# Editing a helical minibinder against a TRAPP subunit 2-like protein

The target was trafficking protein particle complex subunit 2-like protein, from Cucujiformia beetles.

Target sequence: MAVCAAIIGKDNSSKFFVTLNPDEELHFQYKVLSSLDIIEDKLATGTKGGADTKELYLGMLLSLETYKIYGYVTNTKIKFVIVVDSTNVVLRDNEIRSMFRKIHSEFADIVSNPFYIPGEPIISKNFTTSMKNIMTGTV

Starting binder, 63 residues: SEEEIRRIEDIIRRYEEALAEAEEELRRRGGDSKYLRRWINNLRFMLDFRRRQLAEEKAELAN

Computed backbone of the complex, before any changes:
């Protein structure tokens, strides 16, 4: 399962963050921020998920001893980052892609809401619950 | 939901502590760190995010 998910705007400002491990929240924040440089490098060199620049999934950004960090960039340059616990569960690439597609669908739904102010943080209990369900595979 | 409020308050305190440490370190370096400024900006954003989240939880509890 993913233990952390973040949504980061085109301007690299954070729009949403959730973790299942609250004691490690600041550690995950630092790792997510560090991965932004890697995302920016991939976008600048045109190596976004391989030779085809149309793929949104960026693949693994960082591999740490107990965590792996994956990235995804929408056509509007919104960045999604997930942190996956890799000590006891091995997620396959298709499972990571599926998580990002579900996250993208939930993001699209909330930004289409007429009460959402574009560019603002996402502060919604329902959205947080949906994100946690995607992260744990309970959707 | 009183448990969730206490969790959010604790997270805010931890962010406040981290921000104070980062701002002190930036001062020591004479402001000369792009990465530390980015970290500080992120901590400030997360404080605002968590403070808004806390206000939402308190409003829900009051109903």
């Amino acid at each position: 399962m993913a233990v952390c998910a973040a949504i980061i705007g085109k301007d690299n400002s954070s729009k949403f963050f959730v973790t299942l491990n609250p004691d490690e929240e600041l550690h995950f924040q630092y790792k997510v921020l560090s991965s932004l440089d890697i995302i920016e490098d991939k976008l600048a060199t045109g190596t976004k998920g391989g030779a085809d620049t149309k793929e949104l999934y960026l693949g693994m950004l960082l591999s740490l001893e107990t965590y792996k960090i994956y990235g995804y960039v929408t056509n509007t340059k919104i960045k999604f980052v997930i942190v996956v616990d890799s000590t006891n569960v091995v997620l396959r690439d298709n499972e990571i892609r599926s998580m990002f597609r579900k996250i993208h669908s939930e993001f699209a739904d909330i930004v289409s809401n007429p009460f959402y102010i574009p560019g603002e943080p996402i502060i919604s209990k329902n959205f947080t619950t949906s994100m946690k369900n995607i992260m744990t595979g309970t959707v | 939901s009183e448990e969730e409020i206490r969790r959010i308050e604790d997270i805010i305190r931890r962010y406040e502590e981290a921000l104070a440490e980062a701002e002190e370190e930036l001062r020591r370096r004479g402001g000369d760190s792009k990465y530390l400024r980015r970290w500080i900006n992120n901590l400030r954003f997360m404080l605002d995010f968590r403070r808004r989240q806390l206000a939402e939880e308190k409003a829900e509890l009051a109903n």

The site spanned a target helix bearing E25, L26, Q29, Y30, L33 and D37, the preceding stretch from S14 to D23, and a patch from E120 to K125. The binder's first helix lay near target P22 to Q29, while its second ran across the site from D37 to K125.

All structures and binding effects here were computed, and none of these binders was made or measured. Each variant was built on, and compared with, the best design so far, called the working design.

## Variant 1: Y35F + F45D

Both edits lay in the binder's second helix, where Y35 grazed target D37 and F45 rested against target S14 and P121. Predicted affinity increased greatly, and the variant became the working design.

F35 settled against target Y30 and L33, while D45 met target S13 and hydrogen-bonded to the S14 backbone. Binder R52 and Q53 gained contact with target P121 and I123, respectively, and binder F49 left P121. A better-seated ring, the backbone bond or both could explain the gain.

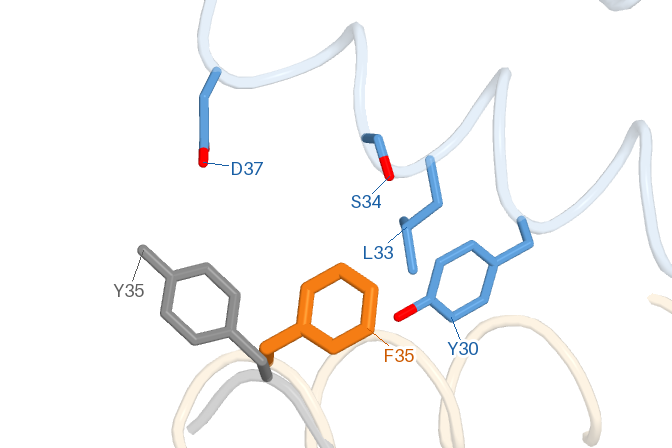
Y35F is shown with the old side chain in gray, the new one in orange, and target Y30, L33, S34 and D37 in blue. Each close-up shows one of several predicted models, with close polar atoms joined by dashes; the text goes by what most predictions agree on, which may be fewer bonds.

## Variant 2: W39I + R50V

In the second helix, W39 covered target Q29, Y30 and L33, and R50 formed a salt bridge with target E25. The modelled interface deteriorated sharply, and the edits were dropped.

I39 only skimmed Y30 and L33, V50 found no lasting partner, and binder F35 lost its hold on the target helix. These short side chains probably could replace neither tryptophan's broad face nor arginine's charge and reach, though their effects were not separated.

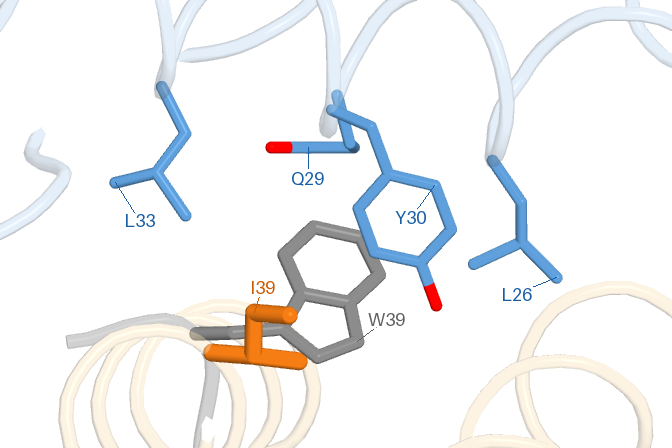
W39I is shown with target L26, Q29, Y30 and L33.

## Variant 3: R14K + D45N

R14, in the first helix, paired with target D23, while binder D45 touched target S13 and bonded to the S14 backbone. Computed binding went down, so the working design stood.

K14 hardly reached D23. N45 stayed beside S13 without the backbone bond, and binder N42 lost its own bond to S14. Both edits look conservative, but lysine is shorter than arginine and an amide accepts hydrogen bonds less strongly than a carboxylate, so either could have mattered.

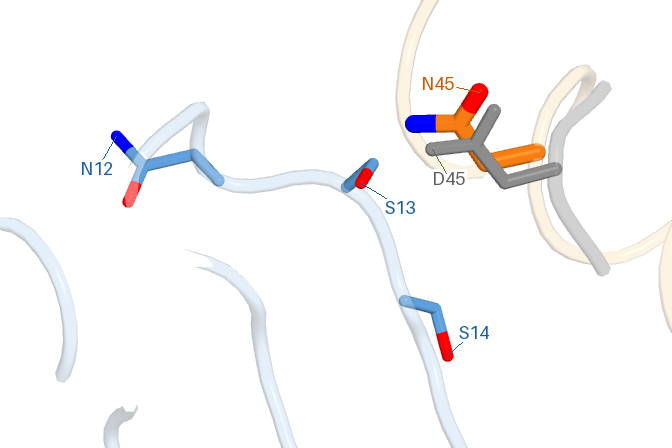
D45N appears beside target N12, S13 and S14.

## Variant 4: R38I + N42M

Second-helix R38 leaned on target L33 and formed salt bridges with D37 and E40. A turn away, binder N42 hydrogen-bonded to target S14 and Q29. Predicted affinity decreased, and neither edit was kept.

I38 still touched L33 and M42 lay against Q29, but the polar links at both positions were gone. Hydrophobic contact was probably a poor substitute on this partly polar surface.

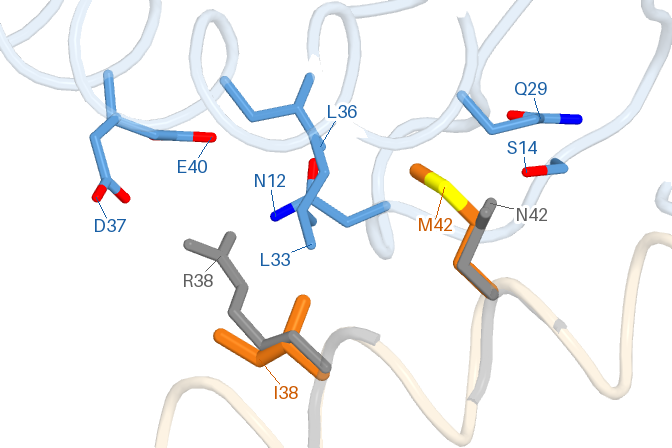
R38I + N42M is drawn with target N12, S14, Q29, L33, L36, D37 and E40.

## Variant 5: Y15K + L43F

First-helix Y15 nestled among target E25, L26 and Q29, hydrogen-bonding to E25 and Q29. Second-helix L43 just brushed L26. Computed binding went down steeply, and the variant was discarded.

No reliable placement on the target emerged, so there were no new contacts to interpret. Losing the tyrosine ring and crowding the interface with phenylalanine were both possible causes.

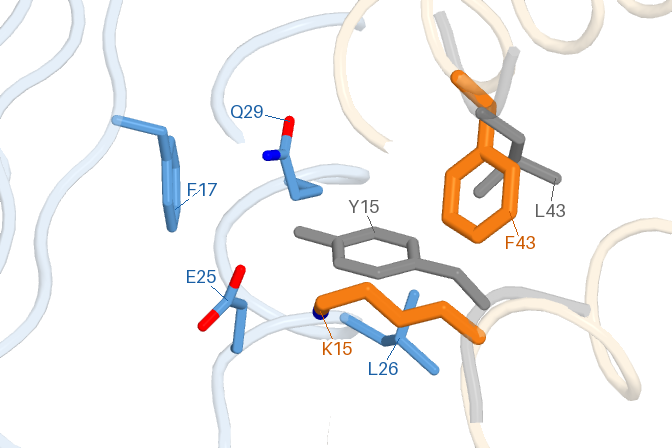
Y15K + L43F is laid onto the earlier design's pose, with target F17, E25, L26 and Q29.

## Variant 6: R38K + Q53E

Binder R38 contacted target L33, D37 and E40, and Q53, farther along the same helix, rested on target I123. The modelled interface improved, and both edits entered the working design.

K38 kept L33 and the D37 salt bridge but not E40, while E53 remained against I123. The contacts did not explain the gain, and neither edit could be credited alone.

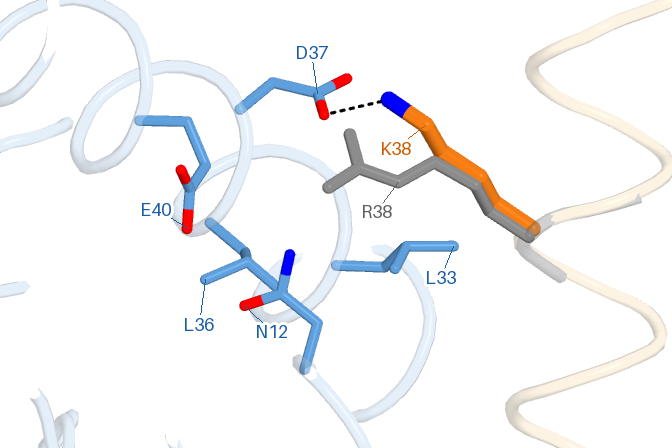
R38K is shown with target N12, L33, L36, D37 and E40.

## Variant 7: E60Q

Near the binder's C-terminus, E60 lay against target K125 in a salt bridge. Predicted affinity was essentially unchanged, and E60 stayed.

Q60 hydrogen-bonded to K125 instead. A charge seemed dispensable here, perhaps because binder E57 also paired with that lysine.

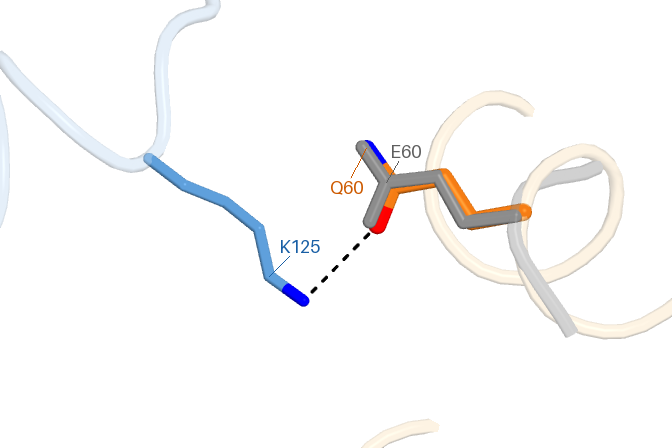
E60Q appears next to target K125.

## Variant 8: I11L

In the first helix, I11 rested against target E25. Computed binding held about level, so the edit was not adopted.

L11 made the same contact, suggesting that this spot was indifferent to where the side chain branched.

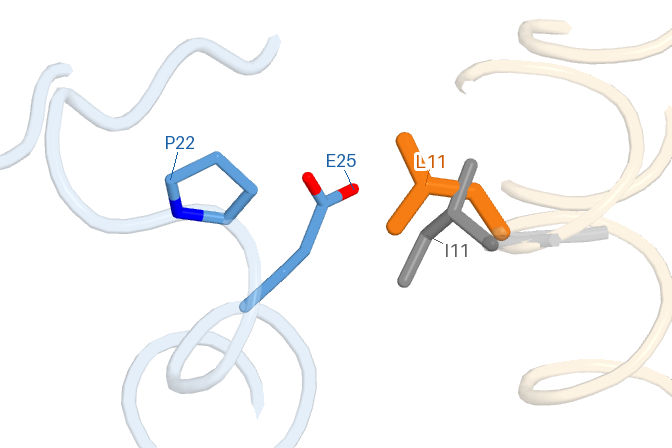
I11L is drawn with target P22 and E25.

## Variant 9: F49I

Second-helix F49 sat against target K15, F16 and I123. Predicted affinity increased, and I49 was carried forward.

I49 kept K15 and I123 and exchanged F16 for target P121. Because the edit stood alone, the gain belonged to it. A compact, branched side chain probably fitted between the target's strand and loop better than a flat ring did.

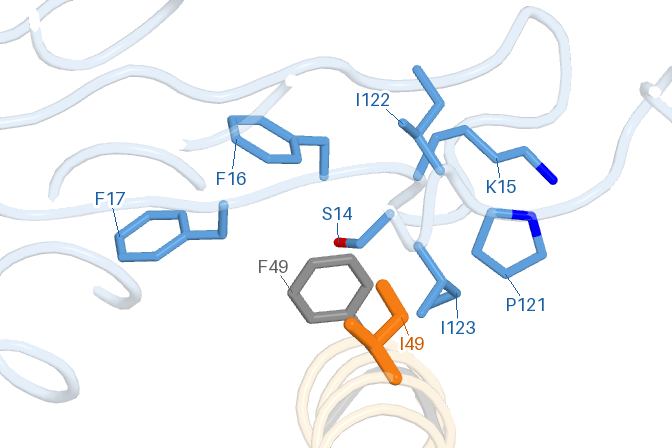
F49I is shown among target S14, K15, F16, F17, P121, I122 and I123.

## Variant 10: R14S + Y15M

These first-helix neighbours supplied the salt bridge to target D23 (from R14) and a hydrogen-bonding ring among target E25, L26 and Q29 (from Y15). The modelled interface deteriorated, and the pair was rejected.

S14 merely grazed L26, and M15 retained L26 alone. The lost polar links and ring contacts likely outweighed a new contact between binder R7 and target P22.

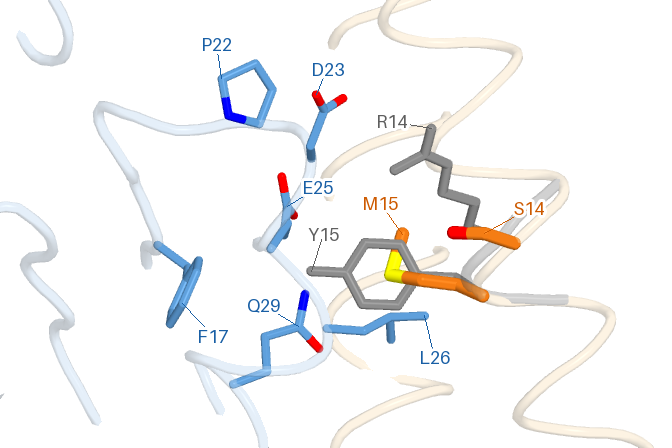
R14S + Y15M appears with target F17, P22, D23, E25, L26 and Q29.

## Variant 11: R14V + R50N

Binder R14 paired with target D23, while binder R50 paired with target E25 and hydrogen-bonded to the F17 backbone. Computed binding went down, and both arginines were retained.

V14 lay against target L26, N50 had no stable partner, and binder I49 and E53 lost target I123. The acidic patch seemed to prefer long, positive side chains, although each edit's share was unknown.

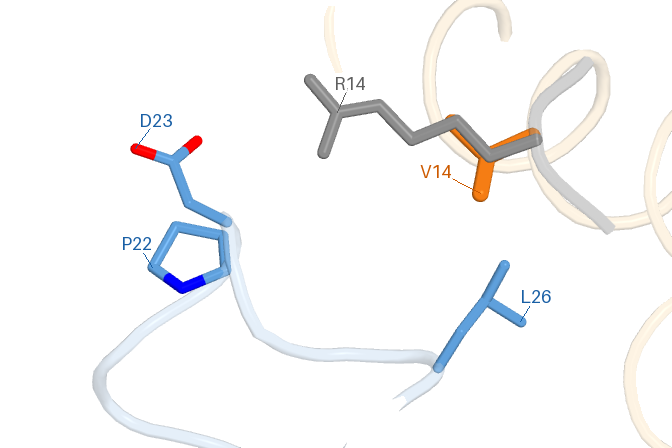
R14V is drawn beside target P22, D23 and L26.

## Variant 12: E4D + E56V

E4, early in the first helix, had no persistent contact with the target, and E56, late in the second, scarcely reached target I123. Predicted affinity stayed about the same, and the working design was left alone.

D4 remained free, and V56 likewise only skimmed I123. Both positions were probably too peripheral for these edits to register.

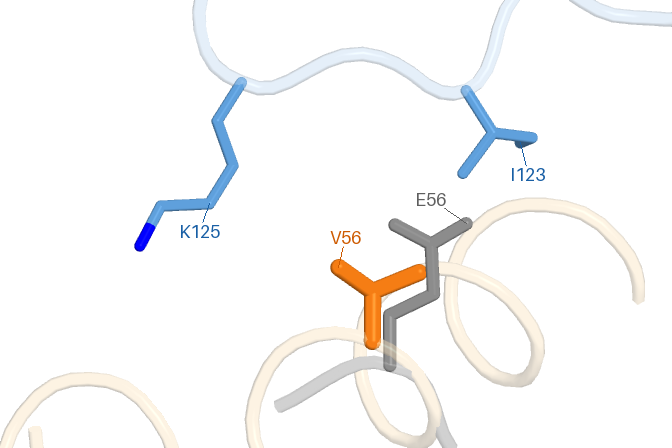
E56V is shown with target I123 and K125.

## Variant 13: I49V + R52M

Binder I49 touched target K15, P121 and I123. A turn later, R52 lay across the same P121 and I123 and formed a salt bridge with target E120. The modelled interface deteriorated, so neither edit survived.

V49 kept only P121, M52 kept only I123, and binder M46 lost target Q29. Valine may have underfilled the space that isoleucine occupied, though a cost from R52M could not be excluded.

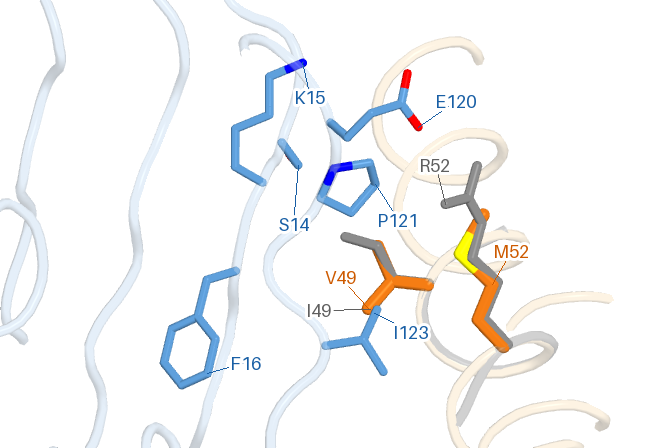
I49V + R52M is drawn with target S14, K15, F16, E120, P121 and I123.

## Variant 14: I11N + Y15H

On the first helix, I11 touched target E25, and Y15 lay against target L26 while bonding to E25 and Q29. Computed binding changed little, and the edits were not taken up.

H15 still lay against E25 and L26 and bonded to Q29, while N11 supplied a hydrogen bond to E25. Together they may have shared tyrosine's job, preserving the ring and polar links that methionine had lacked.

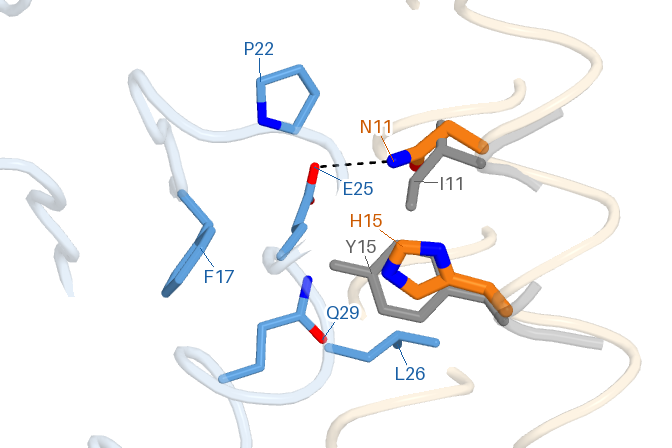
I11N + Y15H appears with target F17, P22, E25, L26 and Q29.

## Variant 15: R14E + I49A

Binder R14 was paired with target D23, and binder I49 was tucked against target K15, P121 and I123. Predicted affinity decreased greatly, and the variant was set aside.

E14 had only a glancing contact with target L26, as A49 did with I123. Binder D45 also lost its close fit against target S13 and S14. An acid near D23 and a gap left by alanine could each have contributed.

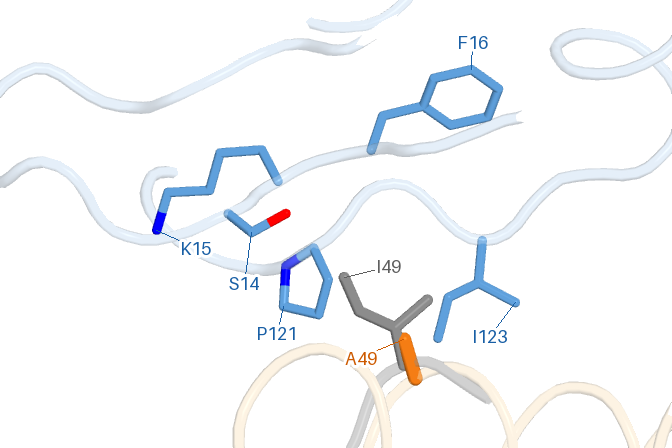
I49A is shown with target S14, K15, F16, P121 and I123.

## Variant 16: K38W

Binder K38 lay along target L33 and formed a salt bridge with D37. Computed binding went down, and lysine stayed.

W38 touched target L33 and L36 but could not pair with D37, and binder R52 lost target P121. This single edit suggested that added hydrophobic bulk did not repay the lost charge, in keeping with the variant containing R38I.

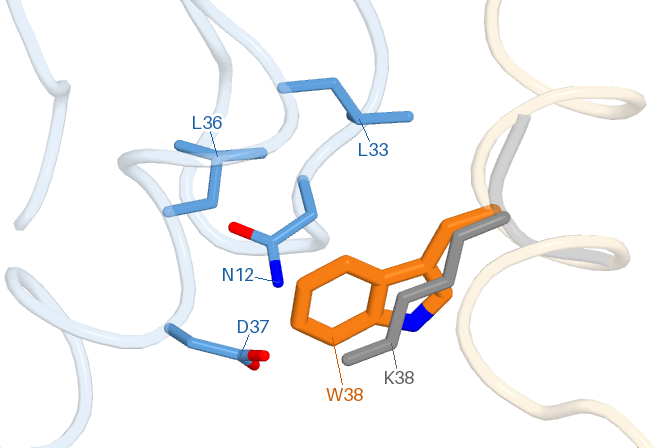
K38W is drawn beside target N12, L33, L36 and D37.

## Variant 17: R52L + E60D

Binder R52 paired with target E120 and covered P121 and I123, while binder E60 paired with target K125. The modelled interface was about as good as before, and the working design stood.

L52 kept only I123, and D60 preserved the K125 salt bridge. The E120 bridge thus appeared expendable, pointing to I49V as the likelier cause of the loss in variant 13.

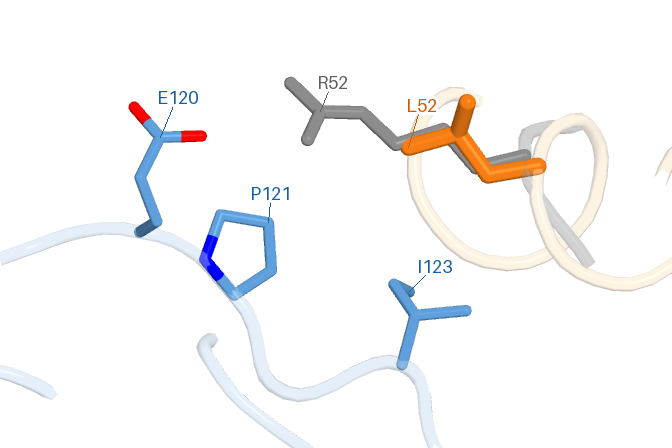
R52L appears with target E120, P121 and I123.

## Variant 18: I11E + R52I

Binder I11 rested on target E25, and binder R52 engaged target E120, P121 and I123. Predicted affinity decreased, and both edits were dropped.

E11 brought a negative charge close to E25. I52 retained only I123, which binder E53 no longer touched. Since leucine had been tolerated at 52 with the same contact, repulsion was the likelier cause, though isoleucine's shape may also have mattered.

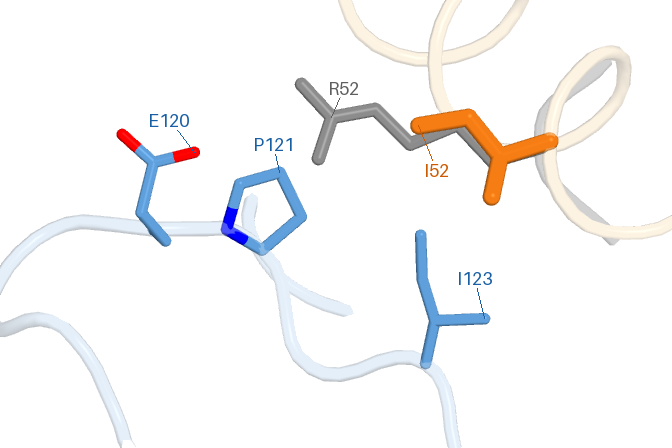
R52I is shown beside target E120, P121 and I123.

## Variant 19: F35H + E60N

At opposite ends of the second helix, F35 lay against target Y30 and L33, and E60 paired with target K125. Computed binding remained about level, and the edits were not kept.

H35 left L33 but stayed against Y30 and hydrogen-bonded to it, perhaps an even trade. N60 hardly reached K125, again suggesting that this salt bridge added little.

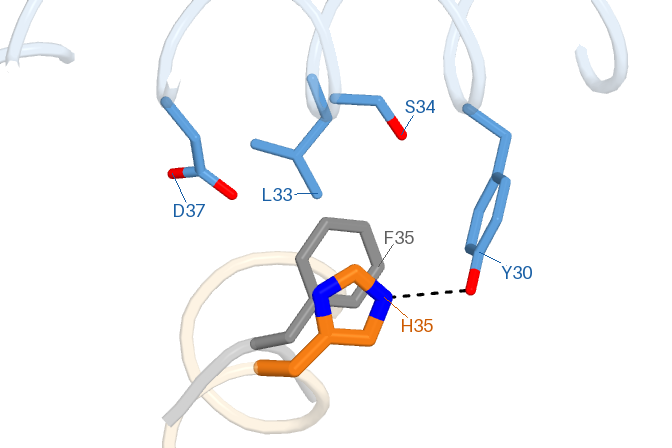
F35H is drawn with target Y30, L33, S34 and D37.

## The final design

The best design was variant 9, carrying Y35F + R38K + F45D + F49I + Q53E. Its predicted affinity was far above that of the starting binder, and its interface was modelled with confidence.

Final sequence: SEEEIRRIEDIIRRYEEALAEAEEELRRRGGDSKFLRKWINNLRDMLDIRRRELAEEKAELAN

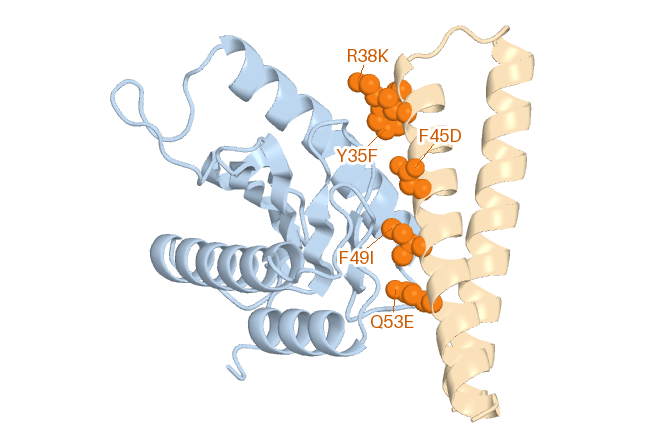
The whole final complex shows the target in pale blue and the binder in pale orange, with side chains that differ from the start as orange spheres.

## What this target wants from a binder

Along the target helix, the predictions favored rings on the binder: W39 over Q29, Y30 and L33, phenylalanine or histidine at 35 against Y30, and a hydrogen-bonding ring at 15 near E25 and Q29. They also favored positive side chains facing the target's acids, with binder R14 at D23, R50 at E25 and K38 at D37. Beside the target's loops, they preferred binder D45 at the S14 backbone and I49 among K15, P121 and I123. Among these preferences, only those at 38 and 49 were isolated by single edits.

Binder positions 4, 56 and 60 tolerated the edits tried, while 11 and 52 accepted some neutral replacements. The predictions argued against acids at binder positions 11 or 14, side chains smaller than isoleucine at 49, loss of the rings at 15 or 39, and hydrophobic replacements for the polar residues at 38, 42 and 50.